Edits to a minibinder against the toxin RelE

The target is the addiction module toxin RelE from Bacillota: MTRAFIQTAEFSRNWDRLGFDDEDLRLLELDIMKHPDKYPVMQGTGGLRKARVALENKGKSGGARVCYVDFVFAETVYLITVFGKKEKANLSKEERNNIKKVIEALKKSLGGE

The starting design is a 79-residue minibinder: MSLKVTVRDSDGNSVTGTVPEGAEKPIHLKVSDNKRATLFYDPEEGRLKAIVRDKDGKELARVTALEGQDEVVIYIVDD

Computed backbone of the complex, before any changes:
């Protein structure tokens, strides 16, 4: 089974900044592939899911949150952003509304509708 | 404006290319013996794009750059 995982520039910068490496990314991607419904969709986003990943083995307290969307019809996952729990407790309503617009644009670009 | 595209796979391959707006010719990247990426500018949509295909021509990934996006990483994961 083949899946594409697309990282935005924001995700890539934040992933590196939080101290995650390629092995950590591979583990996240395999988790998403094996468990497509593990992380529920956030309300008001049009499909955004939030996965929790640990930071303790990076010498930091708390956890990180990976925000992603799974376009099943296109076998493609977009990794939208990631942030530490210490940096941000949750996405604001405005952020969720903006992400919804991005997800709708991405779905259209992938041939969905 | 330009789009920097990095394509990676489960076998540890990683290639990077950059395609500018208005490019007349695509940029071709060999990810592996079995995977190729094409980076190009679509003049009808005015968008920078990347497509990854396997050796049989099957589309594995497709990206259209969002407004203001100048970098993307595509990771092809095989199970």
């Amino acid at each position: 089974m083949t899946r594409a995982f697309i990282q935005t520039a924001e995700f890539s910068r934040n992933w590196d900044r939080l101290g995650f490496d390629d092995e950590d990314l591979r583990l996240l991607e395999l988790d998403i592939m094996k468990h497509p419904d593990k992380y529920p969709v956030m309300q008001g986003t049009g499909g955004l899911r939030k996965a929790r990943v640990a930071l303790e083995n990076k010498g930091k307290s708390g956890g990180a949150r990976v925000c992603y969307v799974d376009f099943v019809f296109a076998e493609t996952v977009y990794l939208i952003t990631v942030f530490g729990k210490k940096e941000k407790a949750n996405l604001s309503k405005e952020e969720r509304n903006n992400i919804k617009k991005v997800i709708e644009a991405l779905k259209k670009s992938l041939g969905g509708e | 404006m330009s789009l920097k595209v990095t394509v990676r796979d489960s076998d540890g391959n990683s290639v990077t290319g950059t395609v500018p707006e208005g490019a007349e010719k695509p940029i071709h990247l060999k990810v592996s013996d079995n995977k190729r990426a094409t980076l190009f500018y679509d003049p009808e949509e005015g968008r920078l794009k990347a497509i990854v295909r396997d050796k049989d021509g099957k589309e594995l990934a497709r990206v259209t750059a969002l407004e203001g996006q100048d970098e993307v990483v595509i990771y092809i994961v095989d199970d």

The site centers on the target's N-terminal strand and the helices beside it. Binder residues V73, Y75 and V77, in strand 7, form backbone hydrogen bonds with target Q7, F5 and R3. Binder side chains also reach the target's helices at L25, E29, M33 and L106. All structures and binding outcomes here are computed, and none is measured.

The first trial is V77A+D78P, under which predicted binding is far worse. Binder V77 normally rests against target F5 and M33, and D78 hydrogen-bonds to target T2. The variant has no reliable pose. Alanine offers less hydrophobic surface and proline may distort the strand's end, so either could be responsible.

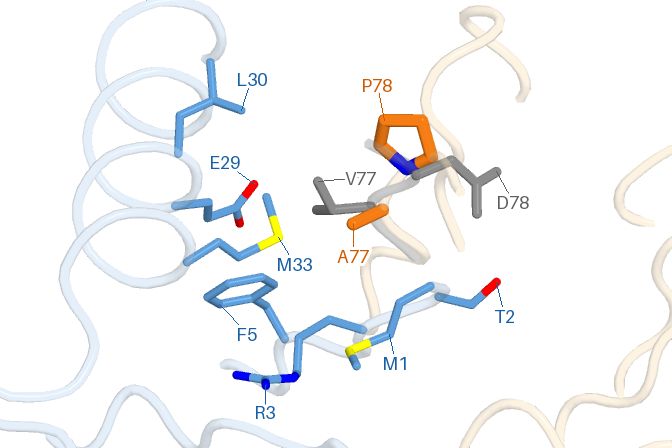
V77A+D78P near target T2, R3, F5 and M33, with old side chains gray, new ones orange and target residues blue. Only one of the repeated predictions is pictured each time, with dashes for its possible hydrogen bonds; a bond that most other predictions lack is treated as absent in the text.

R8Y, in binder strand 1, likely favors complex formation by a large margin. The arginine forms a salt bridge with target D22, whereas the tyrosine makes no lasting target contact. Binder Y75 now hydrogen-bonds to D22 instead, so the benefit may be indirect, with arginine's removal letting strand 7 settle better. R8Y is carried forward in the best design so far.

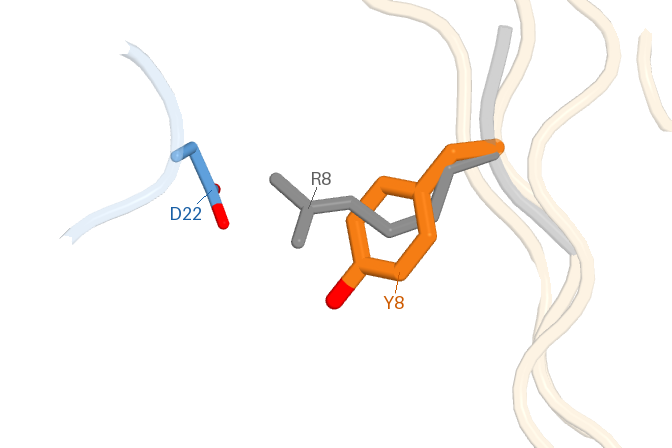
R8Y near target D22.

The V72T+I76Y variant is predicted to bind much worse. Binder V72 only grazes target I6 and Q7, while I76 lies against target A4. No dependable pose emerges after the edits. Tyrosine may be too bulky beside A4, but the more polar threonine could also contribute.

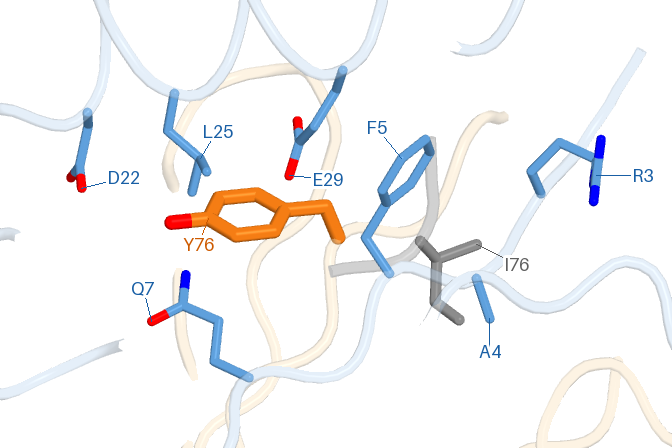
I76Y near target R3, A4 and F5, with the variant laid onto the earlier pose.

The expectation for D70P is weaker binding. The aspartate, in the loop before strand 7, has no steady contact with the target. Proline touches target T8 and A9, but the binder sits differently, so these contacts belong to another, less favored arrangement.

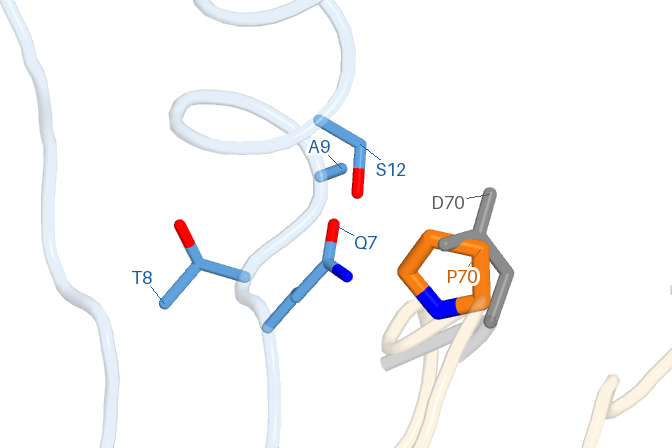
D70P near target T8 and A9, with the old binder laid onto the new pose.

Under Y8R+P20E+E71I, modelled binding is far worse. Binder R8 bridges to target D22 and E29 and touches R26, while position 20 makes no steady contact either way. I71 trades glutamate's slight contact with target A9 for packing and a backbone bond at Q7. However, binder Y75 loses target D22 and L25, and D79 loses M33. Reversing R8Y is a plausible cause, though this trial cannot separate the edits.

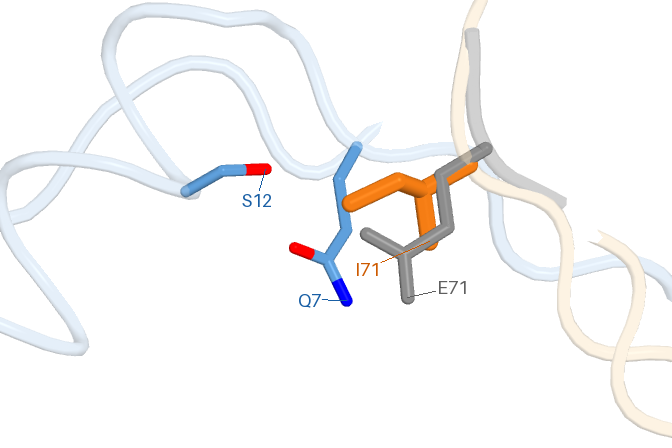
E71I near target Q7 and S12, with the old binder laid onto the new pose.

I74V+Y75L likely disfavors complex formation strongly. Binder I74 packs against target I6, and Y75 both touches target L25 and hydrogen-bonds to D22. The variant cannot be placed with confidence. Both side chains shrink in the middle of the paired strand, and leucine cannot supply a polar contact, which together may leave too little to hold it.

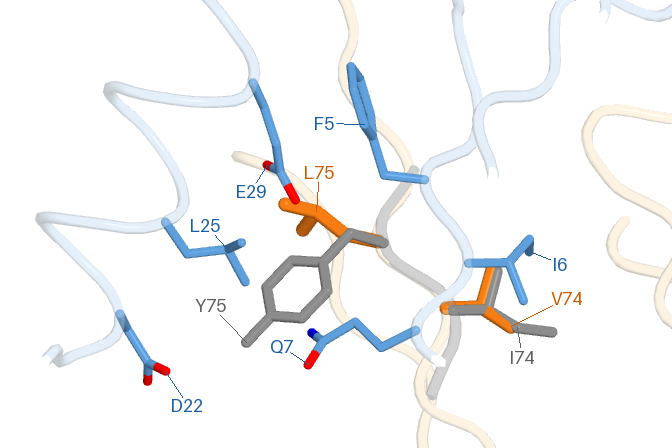
I74V+Y75L near target F5, I6, D22 and L25.

The D78E variant is predicted to bind about as well as the best design so far. A hydrogen bond to target T2 gives way to packing on the same residue, and binder D79 loses contact with target M33. That hydrogen bond appears dispensable, but the edit is not kept.

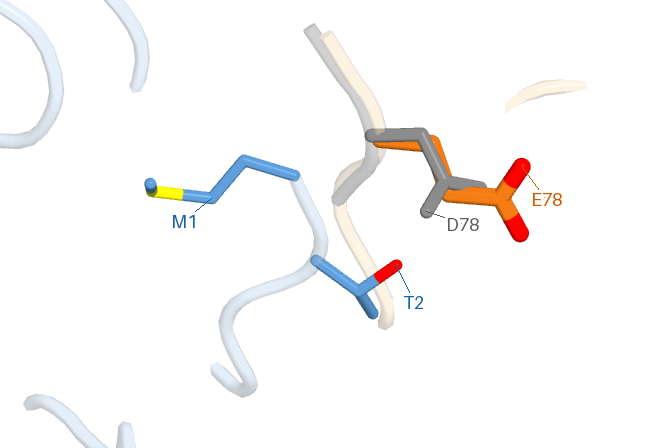
D78E near target M1 and T2.

V77L+D79Q is expected to weaken binding greatly. Binder V77 fits against target F5, E29 and M33, and D79 bonds to the backbone of target M1 and touches M33. The variant again lacks a credible pose. Both substitutions tried at 77 accompany large losses, suggesting a close fit for valine, although neither comes alone.

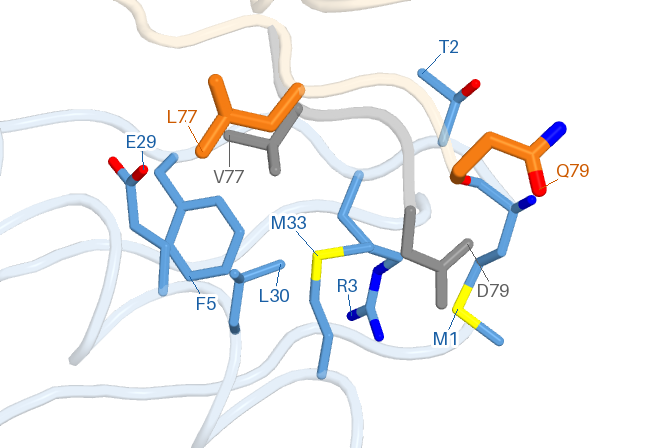
V77L+D79Q near target M1, F5, E29 and M33, with the variant laid onto the earlier pose.

Under A61V, in binder strand 6, computed binding is far worse. Alanine only brushes target A4, whereas valine packs against it. The added contact does not explain the loss, but a larger side chain may crowd the place where binder I76 also meets A4.

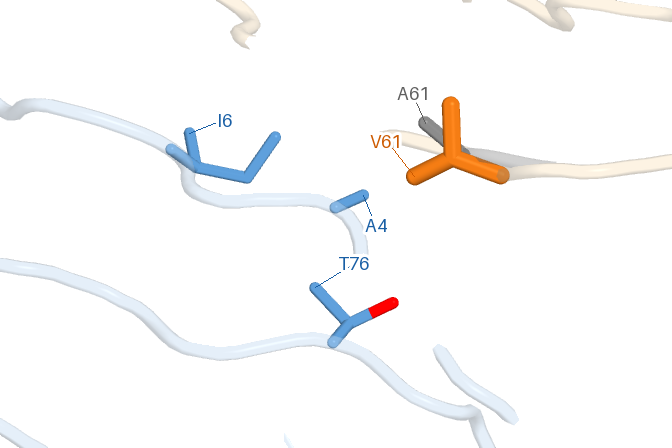
A61V near target A4, I6 and T76.

D70P+Y75R likely favors complex formation. Binder position 70 has no stable target contact before or after. R75 keeps the backbone bond to target F5 and the packing on L25, and replaces the hydrogen bond to D22 with packing and a salt bridge at E29. Arginine suits this spot because its long stem can lie on leucine while its tip meets an acid. Since D70P alone scores as a loss, Y75R probably supplies the gain. Both edits are carried forward.

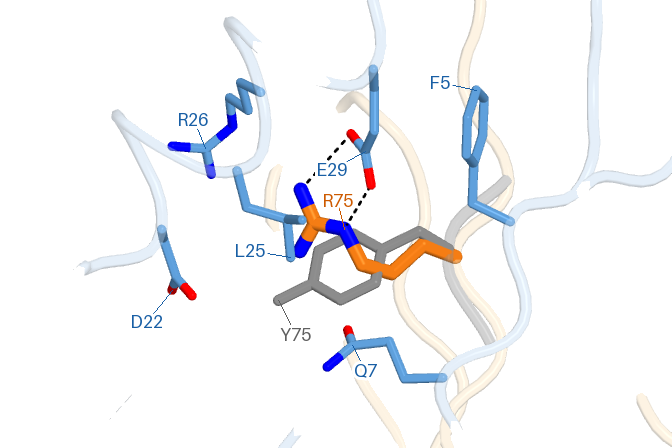
Y75R near target F5, D22, L25 and E29.

The E71R variant is predicted to bind much worse. Binder E71 scarcely reaches target A9, while arginine packs and forms a backbone bond at Q7 and makes a salt bridge with D22. The pose changes, so the new charge pair may draw the binder away from a better arrangement.

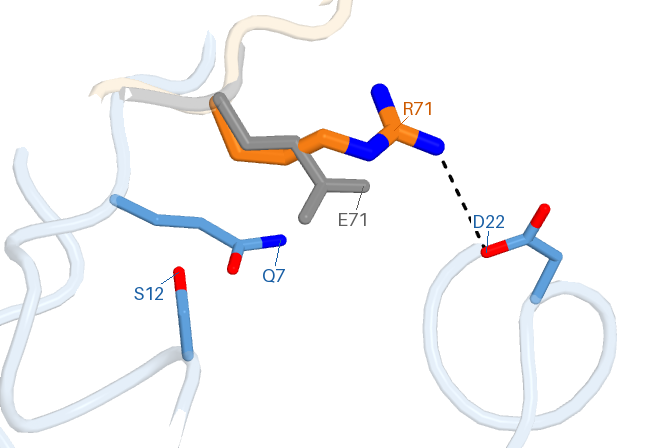
E71R near target Q7, S12 and D22, with the old binder laid onto the new pose.

D79E is expected to leave binding essentially unchanged. The binder's last residue keeps its backbone bond to target M1 but no longer touches M33. That side-chain contact seems to matter little, and D79 stays.

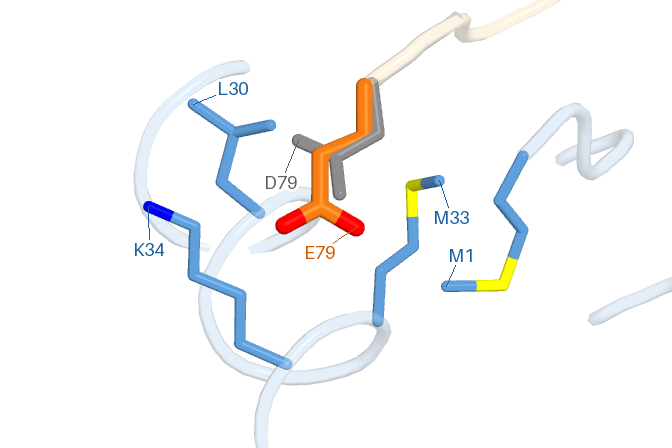
D79E near target M1 and M33.

Under V73I, predicted binding is about the same. Isoleucine preserves both the backbone bond and the packing at target Q7. Both side chains are beta-branched and suit a strand, and the extra carbon brings no evident advantage, so V73 remains.

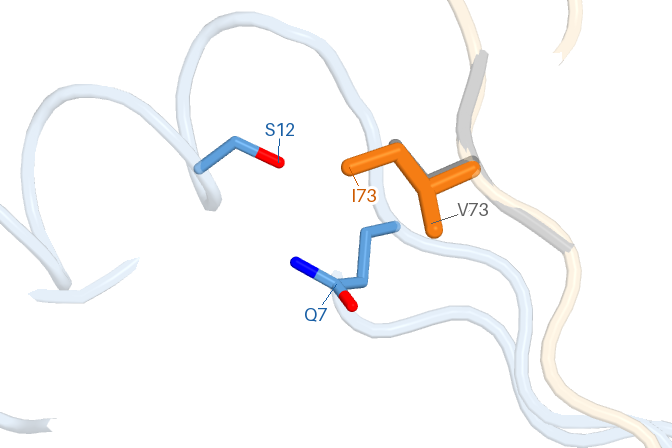
V73I near target Q7 and S12.

A61L+L66A+D79E likely disfavors complex formation by a large margin. The binder adopts another pose, in which position 61 moves from target A4 to I6, position 66 moves from L106 to T2 and R3, and position 79 loses M1 and M33. D79E alone is neutral, which points to added bulk at 61, lost hydrophobic contact at 66, or both.

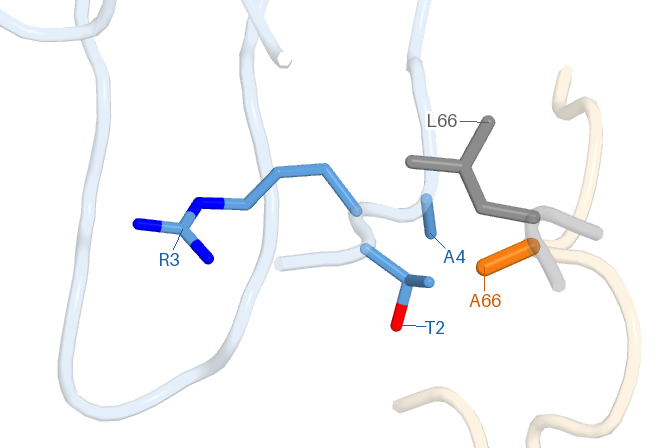
L66A near target T2, R3 and A4, with the old binder laid onto the new pose.

The K4R+Y8R+R75Y variant is modelled as binding far worse. Binder position 4 makes no steady target contact, and R8 regains its salt bridge with target D22. Y75 keeps the backbone bond and packs on target F5 and E29, but loses the E29 salt bridge and the L25 contact. Binder V77 also loses E29. Undoing two earlier edits probably accounts for the decline, in unknown shares.

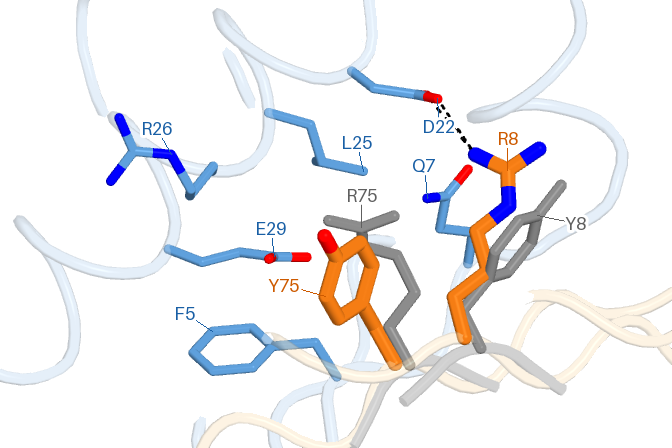
R75Y+Y8R near target F5, D22, L25 and E29.

D11K+E71I+D78E is expected to strengthen binding. Binder position 11 makes no steady target contact, and E78 again swaps a hydrogen bond for packing at target T2. I71 goes from a marginal contact with target A9 to packing against I6, T8 and Y78. Binder P70 and V72 gain backbone bonds to target A9 and Q7, extending the pairing, and V72 also packs on A9. These contacts suggest a role for I71, but no trial isolates it, and it also appears in an earlier, much less favored variant. All three edits are kept.

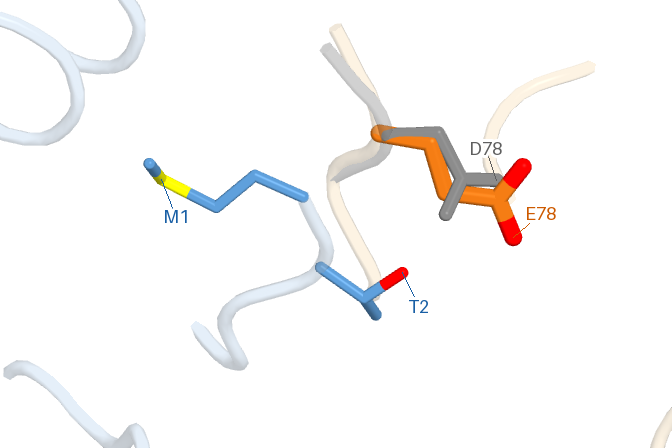
D78E near target M1 and T2.

The best design overall carries R8Y+D11K+D70P+E71I+Y75R+D78E. It has a confidently modelled interface and is predicted to bind far better than the start.

Its sequence is: MSLKVTVYDSKGNSVTGTVPEGAEKPIHLKVSDNKRATLFYDPEEGRLKAIVRDKDGKELARVTALEGQPIVVIRIVED

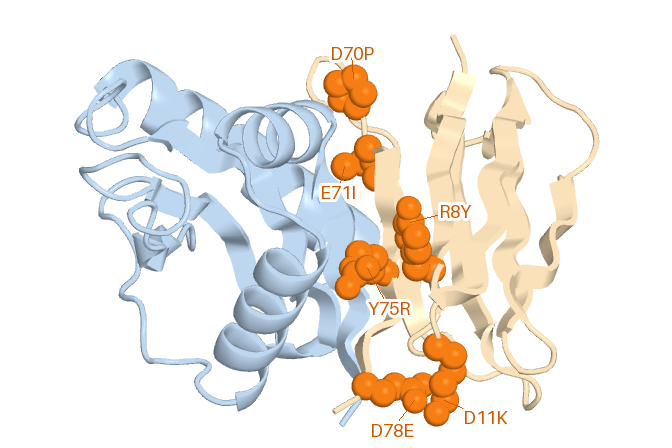
The final complex, with the target pale blue, the binder pale orange and side chains that differ from the start as orange spheres.

For this target, the predictions favor a binder whose residues 70 to 79 run along the target's N-terminal strand, with backbone bonds from A9 to M1. Hydrophobic side chains carry much of the interface: binder I71, I74 and V63 meet target I6, I76 meets A4, V77 meets F5 and M33, and L66 meets L106. Position 75 favors arginine, which spans target L25 and E29. Position 73 accepts valine or isoleucine, and 78 and 79 accept either acidic residue.

The predictions favor keeping alanine at binder position 61 and avoiding arginine at 8 and 71, where salt bridges to target D22 accompany poorer results. They also argue against resizing the side chains at 74, 76 and 77 or placing proline at 78, although that evidence comes only from combined edits.